Biochemist: The target is TraA from Pseudomonadota, possibly just one domain of it. What is the site like?

Structural biologist: It is a mostly helical surface, mixing hydrophobic patches with polar and positively charged side chains. All structures and binding outcomes here come from computed models of the complex, not from measurement.

Biochemist: The target sequence is: MEVTNNEIAERRAMFEALNRETSEAAVAFRDYWRKEGERWREADKLVKSVVRGETPVTDEVIENCRLAVMRLHQIRYVLGQLMLPVGSPSPGVLDAVMDVIRRIGNDTTEATKNLKLILGWQAAARIEVEPE

The starting design, a 64-residue minibinder with two helices, is: MKEELFKRLKELSEKLKELFKQIEAVSESGEPDSNEIIVELLEAKNAVHDEKFSVLEKIFEADN

Predicted starting complex, target first:
Amino acid sequence: MEVTNNEIAERRAMFEALNRETSEAAVAFRDYWRKEGERWREADKLVKSVVRGETPVTDEVIENCRLAVMRLHQIRYVLGQLMLPVGSPSPGVLDAVMDVIRRIGNDTTEATKNLKLILGWQAAARIEVEPE
Amino acid sequence: MKEELFKRLKELSEKLKELFKQIEAVSESGEPDSNEIIVELLEAKNAVHDEKFSVLEKIFEADN
């Protein structure tokens, strides 16, 4: 429970080595998010507008929503892996990543719920129109 | 206590890998109801992520 000065130094050295790998993963996350974030935001807007009845349910919109939700889940997985078993993070990087993980978690949960609703509506629409 | 938290993180990460494999398999299957199955797997994945986040939060609090 108590931590000696030698243990602090050992943890810091170990942390710095892992932080180098975490920094590479943080760069990969940032680069990934830069590429995928705009598409996700567009699809999230579309998912919400479909749920609100403002945008027609089309196969293209549904596919875009599904891809966006799957990307959010992949992002959550990668962030979870970046928060690997160290528990001794660099303060600035960890705080930023934890904040992003929390917000992405909320967004992913909401997006998954909206996708489920849209798929239910698609199924209902097919029953009414499918014979044609 | 902290060792138990790290052990739980590893367990949850393995569950996520398995769920990802299941989603991939369903996506590649081309089955007519694959989207509904994928959503159920994504919901299960969300629950695992939520628990993993809670465990990470506890580890962070223990360090502070």

What happens with methionine in place of the binder's Phe6, glycine in place of Val39 and tyrosine in place of Phe53?

Structural biologist: Predicted binding is weaker. The original residues rest against target Val86, Leu115 and Lys116, and Ile101, respectively. The variant has no reliable placement, so lost hydrophobic packing is only a guess, and no single mutation can be blamed.

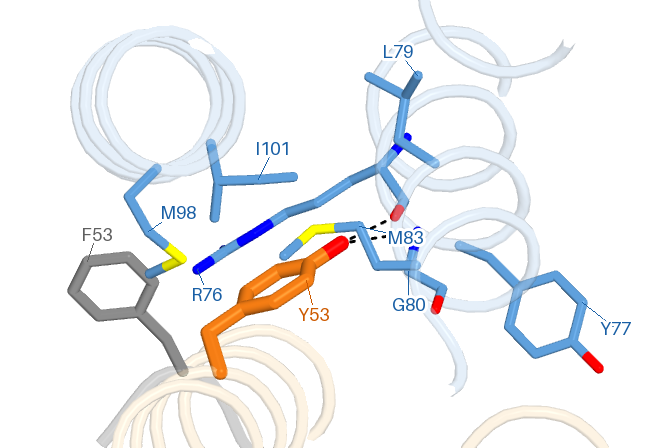
Tyrosine in place of Phe53 near target Met98 and Ile101, with the old side chain gray, the new one orange and target residues blue. Each close-up shows one of several predicted models, with close polar atoms joined by dashes; some don't hold up in repeat predictions, and the text doesn't count them.

Biochemist: What about valine in place of Phe20, arginine in place of Leu42 and glutamate in place of Leu56?

Structural biologist: Predicted binding is much weaker, with no dependable bound arrangement. Phe20 has no steady partner in the starting design, but Leu42 lies against target His73 and Leu56 against target Met83. Putting charges at these greasy contacts may be costly.

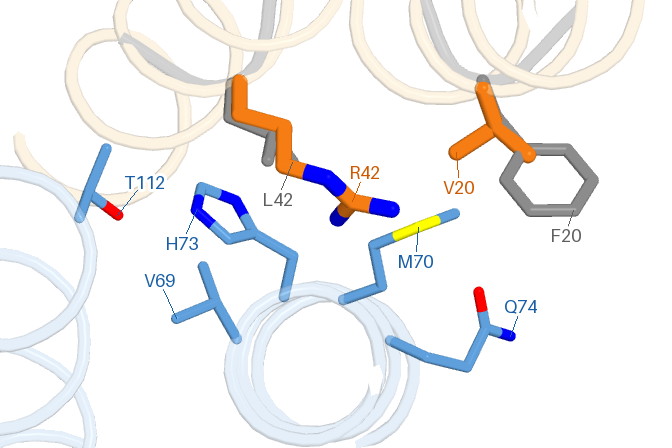
Arginine in place of Leu42 and valine in place of Phe20, overlaid on the earlier pose near target Met70, His73 and Gln74.

Biochemist: And aspartate in place of Lys45, on the second helix?

Structural biologist: Predicted binding is stronger, and this becomes the current lead. Lysine only leans on target His73, whereas aspartate also hydrogen bonds to it. A carboxylate plausibly suits this basic neighborhood. Binder Phe20 and Ser27 gain packing on target Gln74 and Met70, though Leu56 loosens from target Met83.

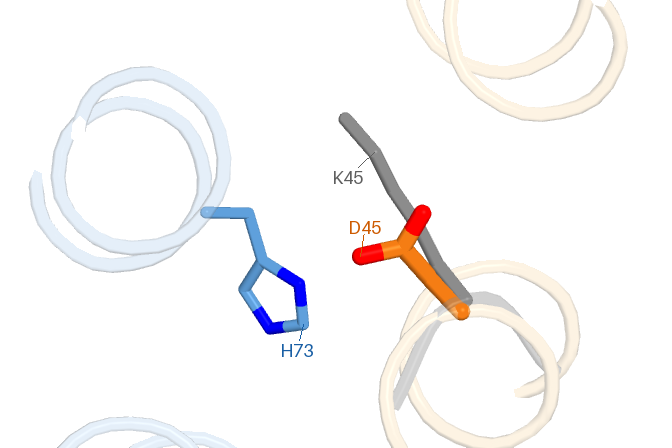
Aspartate in place of Lys45, beside target His73.

Biochemist: Suppose we have arginine in place of Asp45, aspartate in place of Asn46 and lysine in place of His49.

Structural biologist: That gives much weaker predicted binding and no trustworthy pose. In the current lead, Asp45 bonds to target His73, Asn46 bonds to target Arg76 and Thr112, and His49 lies against target Arg76 and Tyr77. New positive charges near Arg76 could be repelled, but the mutations are not separated.

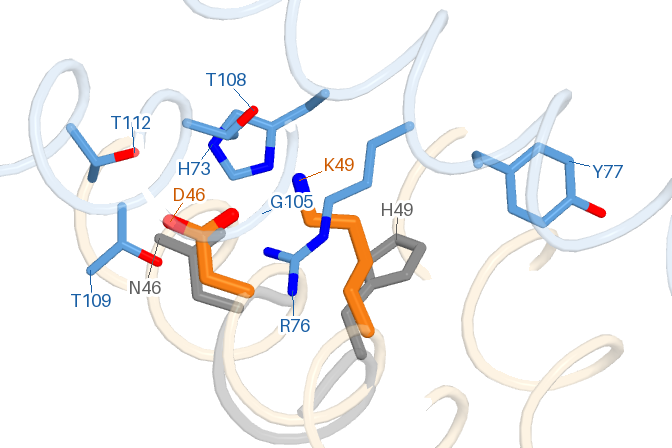
Aspartate in place of Asn46 and lysine in place of His49, overlaid on the earlier pose near target His73, Arg76 and Tyr77.

Biochemist: How does histidine in place of Leu42 fare?

Structural biologist: It weakens predicted binding. Leucine packs against target His73; histidine adds a hydrogen bond there and reaches target Val69 and Met70. Meanwhile, binder Ile38 loses target Arg66. The rigid polar ring may fit awkwardly despite its added contacts.

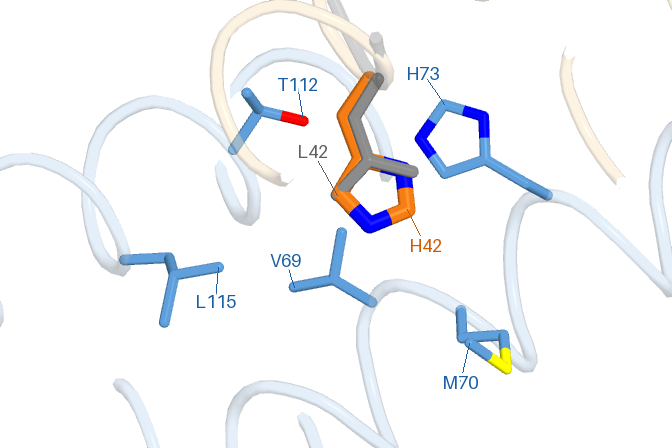
Histidine in place of Leu42, among target Val69, Met70 and His73.

Biochemist: What comes of glycine in place of Val39, arginine in place of Leu42 and glutamine in place of Leu56?

Structural biologist: Predicted binding is far weaker, and the model cannot settle on a placement. Val39 normally covers target Leu115 and Lys116, and Leu42 meets target His73, while Leu56 only grazes target Met83 and Met98. Glycine removes a side chain and tends to destabilize helices, and arginine adds bulk and charge; either could matter.

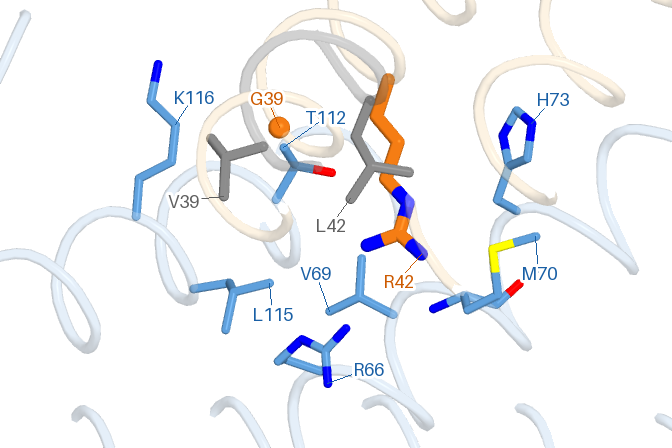
Arginine in place of Leu42 and glycine in place of Val39, with target His73, Leu115 and Lys116.

Biochemist: And tyrosine in place of Phe60, late in the second helix?

Structural biologist: Predicted binding is about the same, so the current lead stays. Phenylalanine nestles against target Met83, Leu94 and Met98. Tyrosine keeps Leu94 and hydrogen bonds to target Asp95, perhaps offsetting the lost methionine packing.

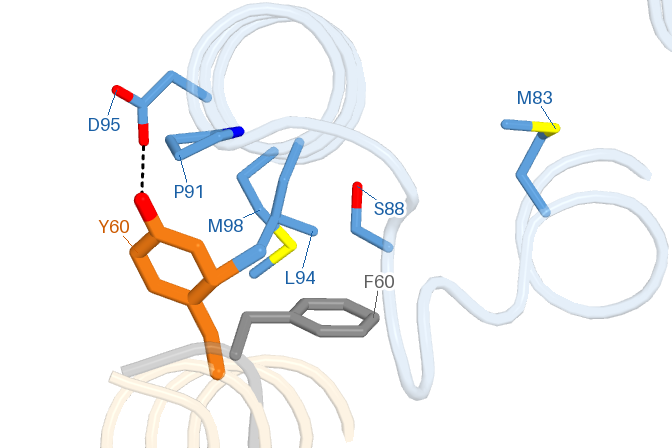
Tyrosine in place of Phe60, near target Met83, Leu94, Asp95 and Met98.

Biochemist: Take leucine in place of Phe20, histidine in place of Glu43 and tyrosine in place of Asn64.

Structural biologist: Together they make predicted binding much weaker, leaving no credible pose. In the current lead, Phe20 packs against target Gln74, Glu43 forms a salt bridge with target Lys116, and the terminal Asn64 brushes target Pro91. Losing the aromatic ring or the charge pair seems the likelier cause.

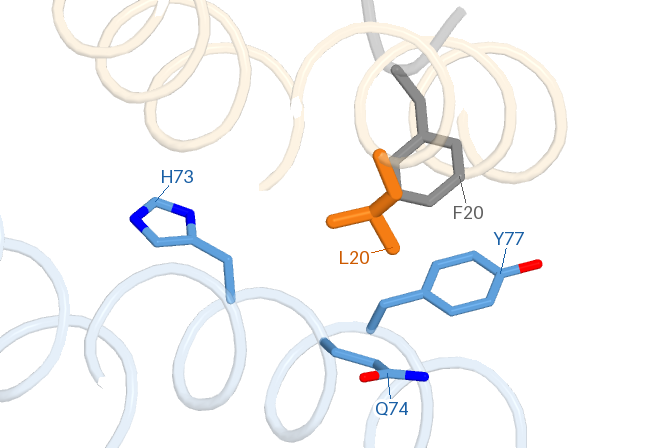
Leucine in place of Phe20, near target His73, Gln74 and Tyr77.

Biochemist: What does aspartate in place of Val39 do?

Structural biologist: Predicted binding is weaker. Instead of packing on target Leu115 and Lys116, the new residue forms a salt bridge with target Arg66, and the binder shifts. Binder Asp45 gains a bridge to target Arg76, but binder Ile23 and Ser27 leave target Met70, and Ser13 loses target Gln81. The new charge pairs apparently cannot repay those losses.

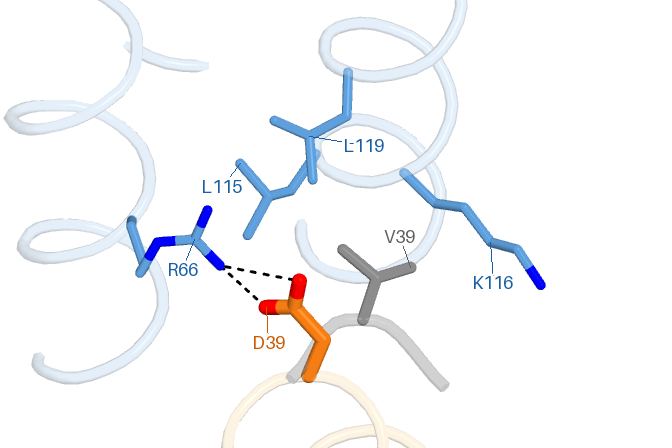
Aspartate in place of Val39, with target Arg66, Leu115 and Lys116.

Biochemist: How about arginine in place of Ile38?

Structural biologist: Predicted binding becomes much weaker. Isoleucine lies against target Arg66; arginine does too, but brings a like charge close, suggesting repulsion. Binder Asn35 loses its hydrogen bond to Arg66, and binder Phe20 and Val39 lose target Gln74 and Leu115.

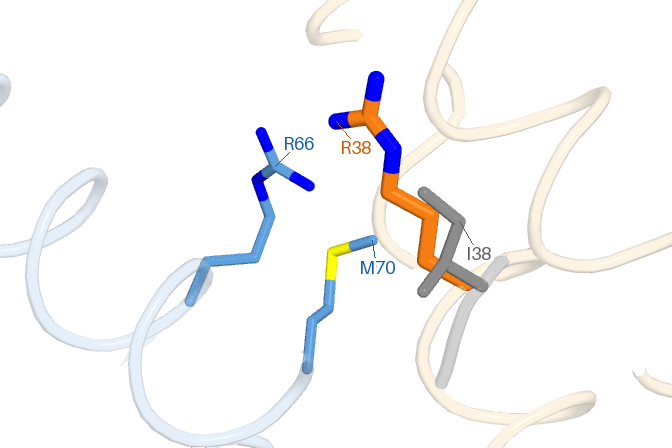
Arginine in place of Ile38, beside target Arg66 and Met70.

Biochemist: On the first helix, what about histidine in place of Ile23?

Structural biologist: The result is weaker predicted binding. Isoleucine packs against target Met70, which histidine scarcely reaches. Binder Ser27 also leaves Met70, and Lys52 loses its bond to target Gln81. The methionine probably prefers an aliphatic neighbor.

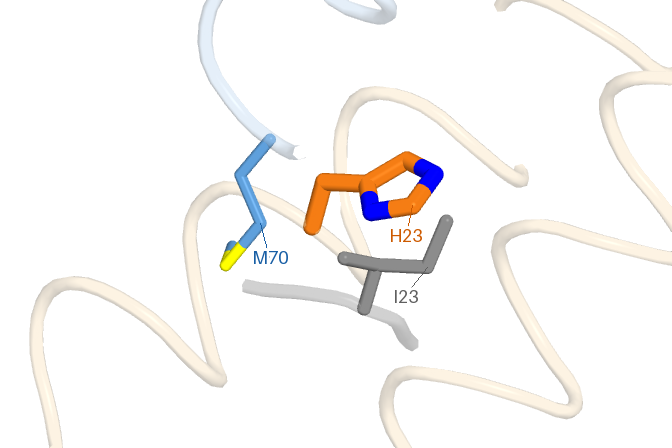
Histidine in place of Ile23, next to target Met70.

Biochemist: And valine in place of Leu56?

Structural biologist: Predicted binding hardly changes, and the mutation is not kept. Leucine skims target Met83 and Met98, while valine packs against Met98. That gain may be balanced by binder Phe60 losing target Met83 and Ser13 losing its bond to target Gln81.

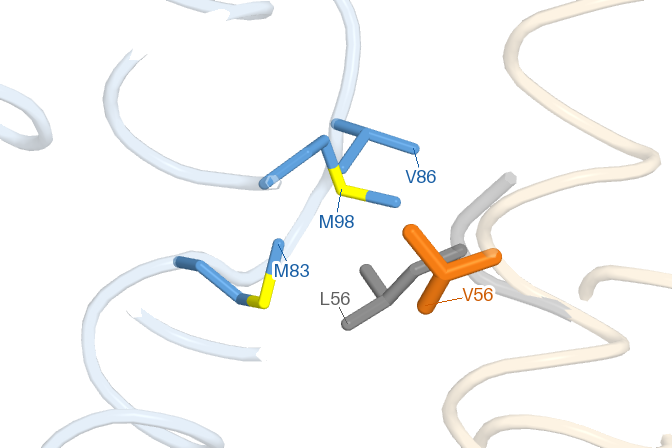
Valine in place of Leu56, near target Met83 and Met98.

Biochemist: What happens with glutamine in place of His49?

Structural biologist: Predicted binding is stronger, making this the current lead, with Asp45 carried along. Glutamine retains histidine's packing on target Arg76 and Tyr77 and adds hydrogen bonds to the backbone of target His73 and Tyr77. Its flexible amide seems to reach groups the ring cannot. Binder Phe20 also gains target Tyr77.

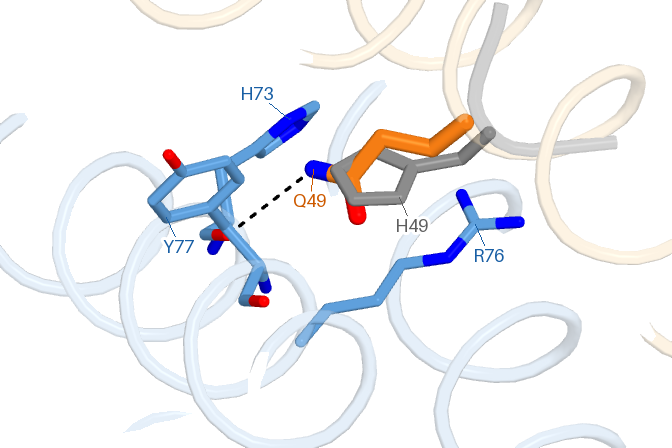
Glutamine in place of His49, with target His73, Arg76 and Tyr77.

Biochemist: Consider methionine in place of Lys17, serine in place of Leu42 and methionine in place of Asp45.

Structural biologist: Predicted binding is essentially unchanged, so the current lead stands. Met17 packs on target Tyr77, which lysine only grazes. Ser42 keeps leucine's contact with target His73 and hydrogen bonds to it and to target Thr112. Met45 touches His73 without aspartate's bond. Gains and losses, here and elsewhere, may cancel, but position 42 evidently accepts a small polar residue in this combination.

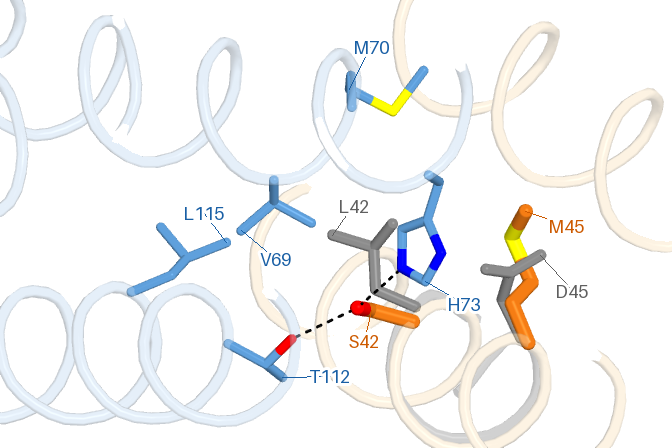
Serine in place of Leu42 and methionine in place of Asp45, near target His73 and Thr112.

Biochemist: How does the trial with isoleucine in place of Lys52 go?

Structural biologist: It yields weaker predicted binding. Lysine hydrogen bonds to target Gln81, whereas isoleucine finds no lasting partner. Binder Asn46 gains packing on target His73, but that apparently does not replace a long side chain with a polar tip.

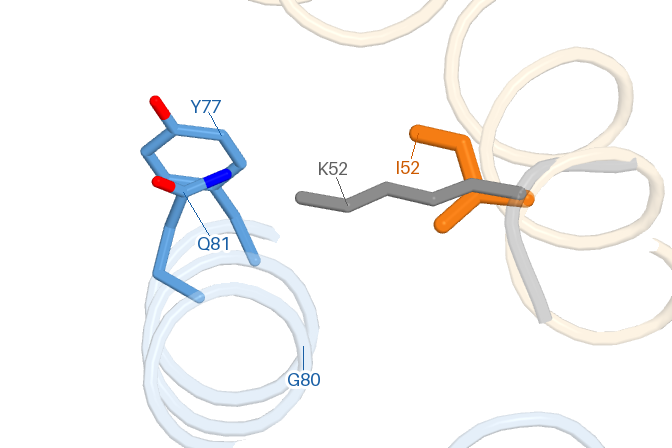
Isoleucine in place of Lys52, near target Gly80 and Gln81.

Biochemist: And asparagine in place of Glu57?

Structural biologist: Predicted binding stays about level, and the current lead is retained. Glutamate's salt bridge with target Arg102 disappears, and asparagine only brushes target Met98. The contacts do not explain why this costs so little.

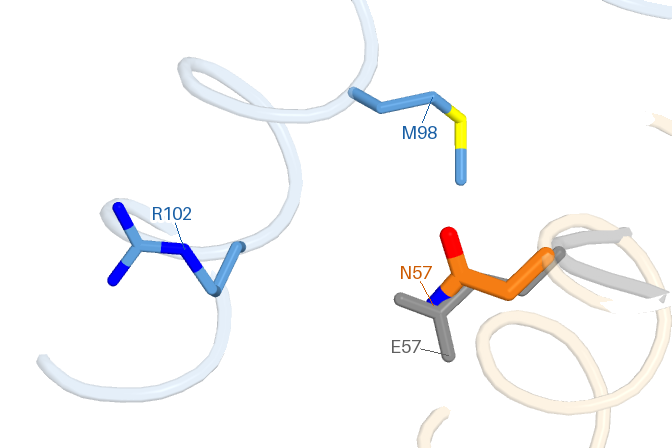
Asparagine in place of Glu57, near target Met98 and Arg102.

Biochemist: What about serine in place of Met1, aspartate in place of Glu24 and aspartate in place of Asn46?

Structural biologist: Predicted binding is stronger, and all three enter the current lead. Position 1 has no steady contact either way, and position 24 remains marginal, skimming target Gln74 and now Met70. Asp46 keeps asparagine's contacts with target Thr109 and Thr112, turns the hydrogen bond with target Arg76 into a salt bridge, and packs on target His73. Binder Leu42 gains target Met70.

The salt bridge is a plausible cause, though no trial isolates it. Asp46 also appears with Arg45 and Lys49 in a variant with much weaker predicted binding, so its surroundings seem to matter.

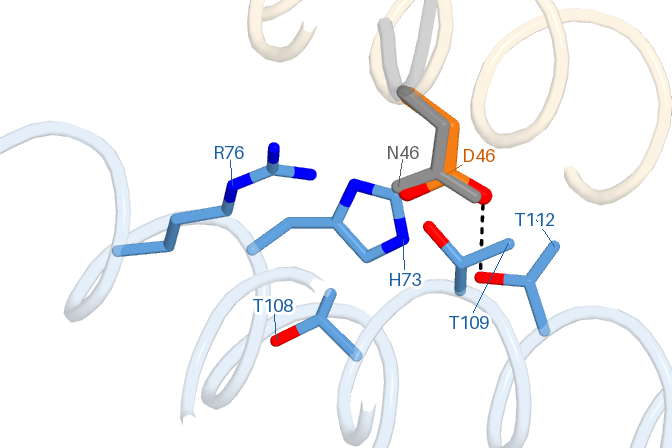
Aspartate in place of Asn46, with target His73, Arg76, Thr109 and Thr112.

Biochemist: And glutamate in place of Ser27?

Structural biologist: There is no real change in predicted binding, so serine stays. It hydrogen bonds to target Arg66 and packs on target Met70. Glutamate forms a salt bridge with Arg66 but gives up Met70, seemingly an even trade.

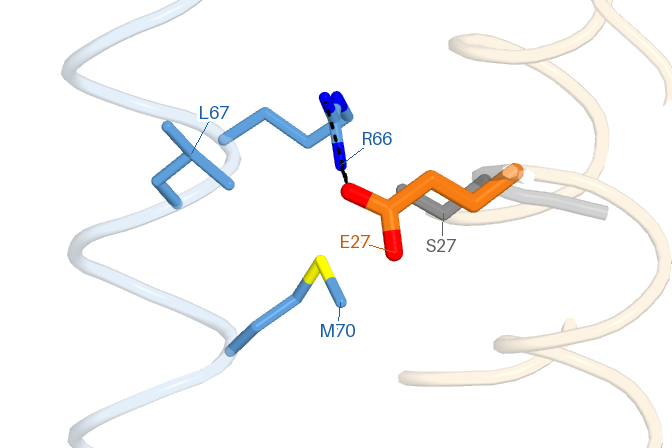
Glutamate in place of Ser27, near target Arg66 and Met70.

Biochemist: Which design comes out best overall?

Structural biologist: The one carrying Ser1, Asp24, Asp45, Asp46 and Gln49. Its predicted binding is much stronger than the starting design's, and its interface is modeled with confidence.

Its sequence is: SKEELFKRLKELSEKLKELFKQIDAVSESGEPDSNEIIVELLEADDAVQDEKFSVLEKIFEADN

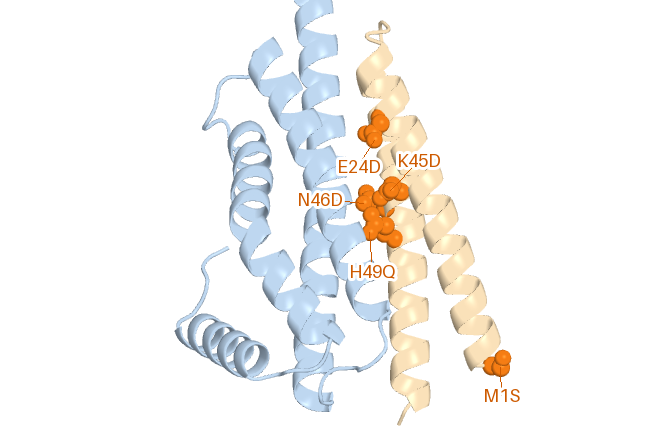
The whole final complex, with the target pale blue, the binder pale orange and side chains that differ from the start as orange spheres.

Biochemist: So what does this target want from a binder?

Structural biologist: The predictions favor an acidic and polar center facing target His73, Arg76 and Tyr77: aspartate at binder position 45, glutamine at 49 and probably aspartate at 46, beside the existing Asp50. Binder Lys52 supplies a polar reach to target Gln81, and Glu43 pairs with target Lys116, though it is never changed alone.

Around that center, they favor aliphatic side chains at binder positions 23, 38 and 39, against target Met70, Arg66 and Leu115. Leucine suits position 42, with serine tolerated in one combination. Binder Phe20, Phe53 and Phe60 provide aromatic packing, while positions 27, 56, 57 and 60 tolerate the single substitutions tried.

The predictions argue against positive charge at binder position 38, and less certainly at 42, 45 and 49. They also disfavor histidine at 23 or 42, aspartate at 39 and isoleucine at 52. An added hydrogen bond or salt bridge seems to help most when the surrounding packing survives.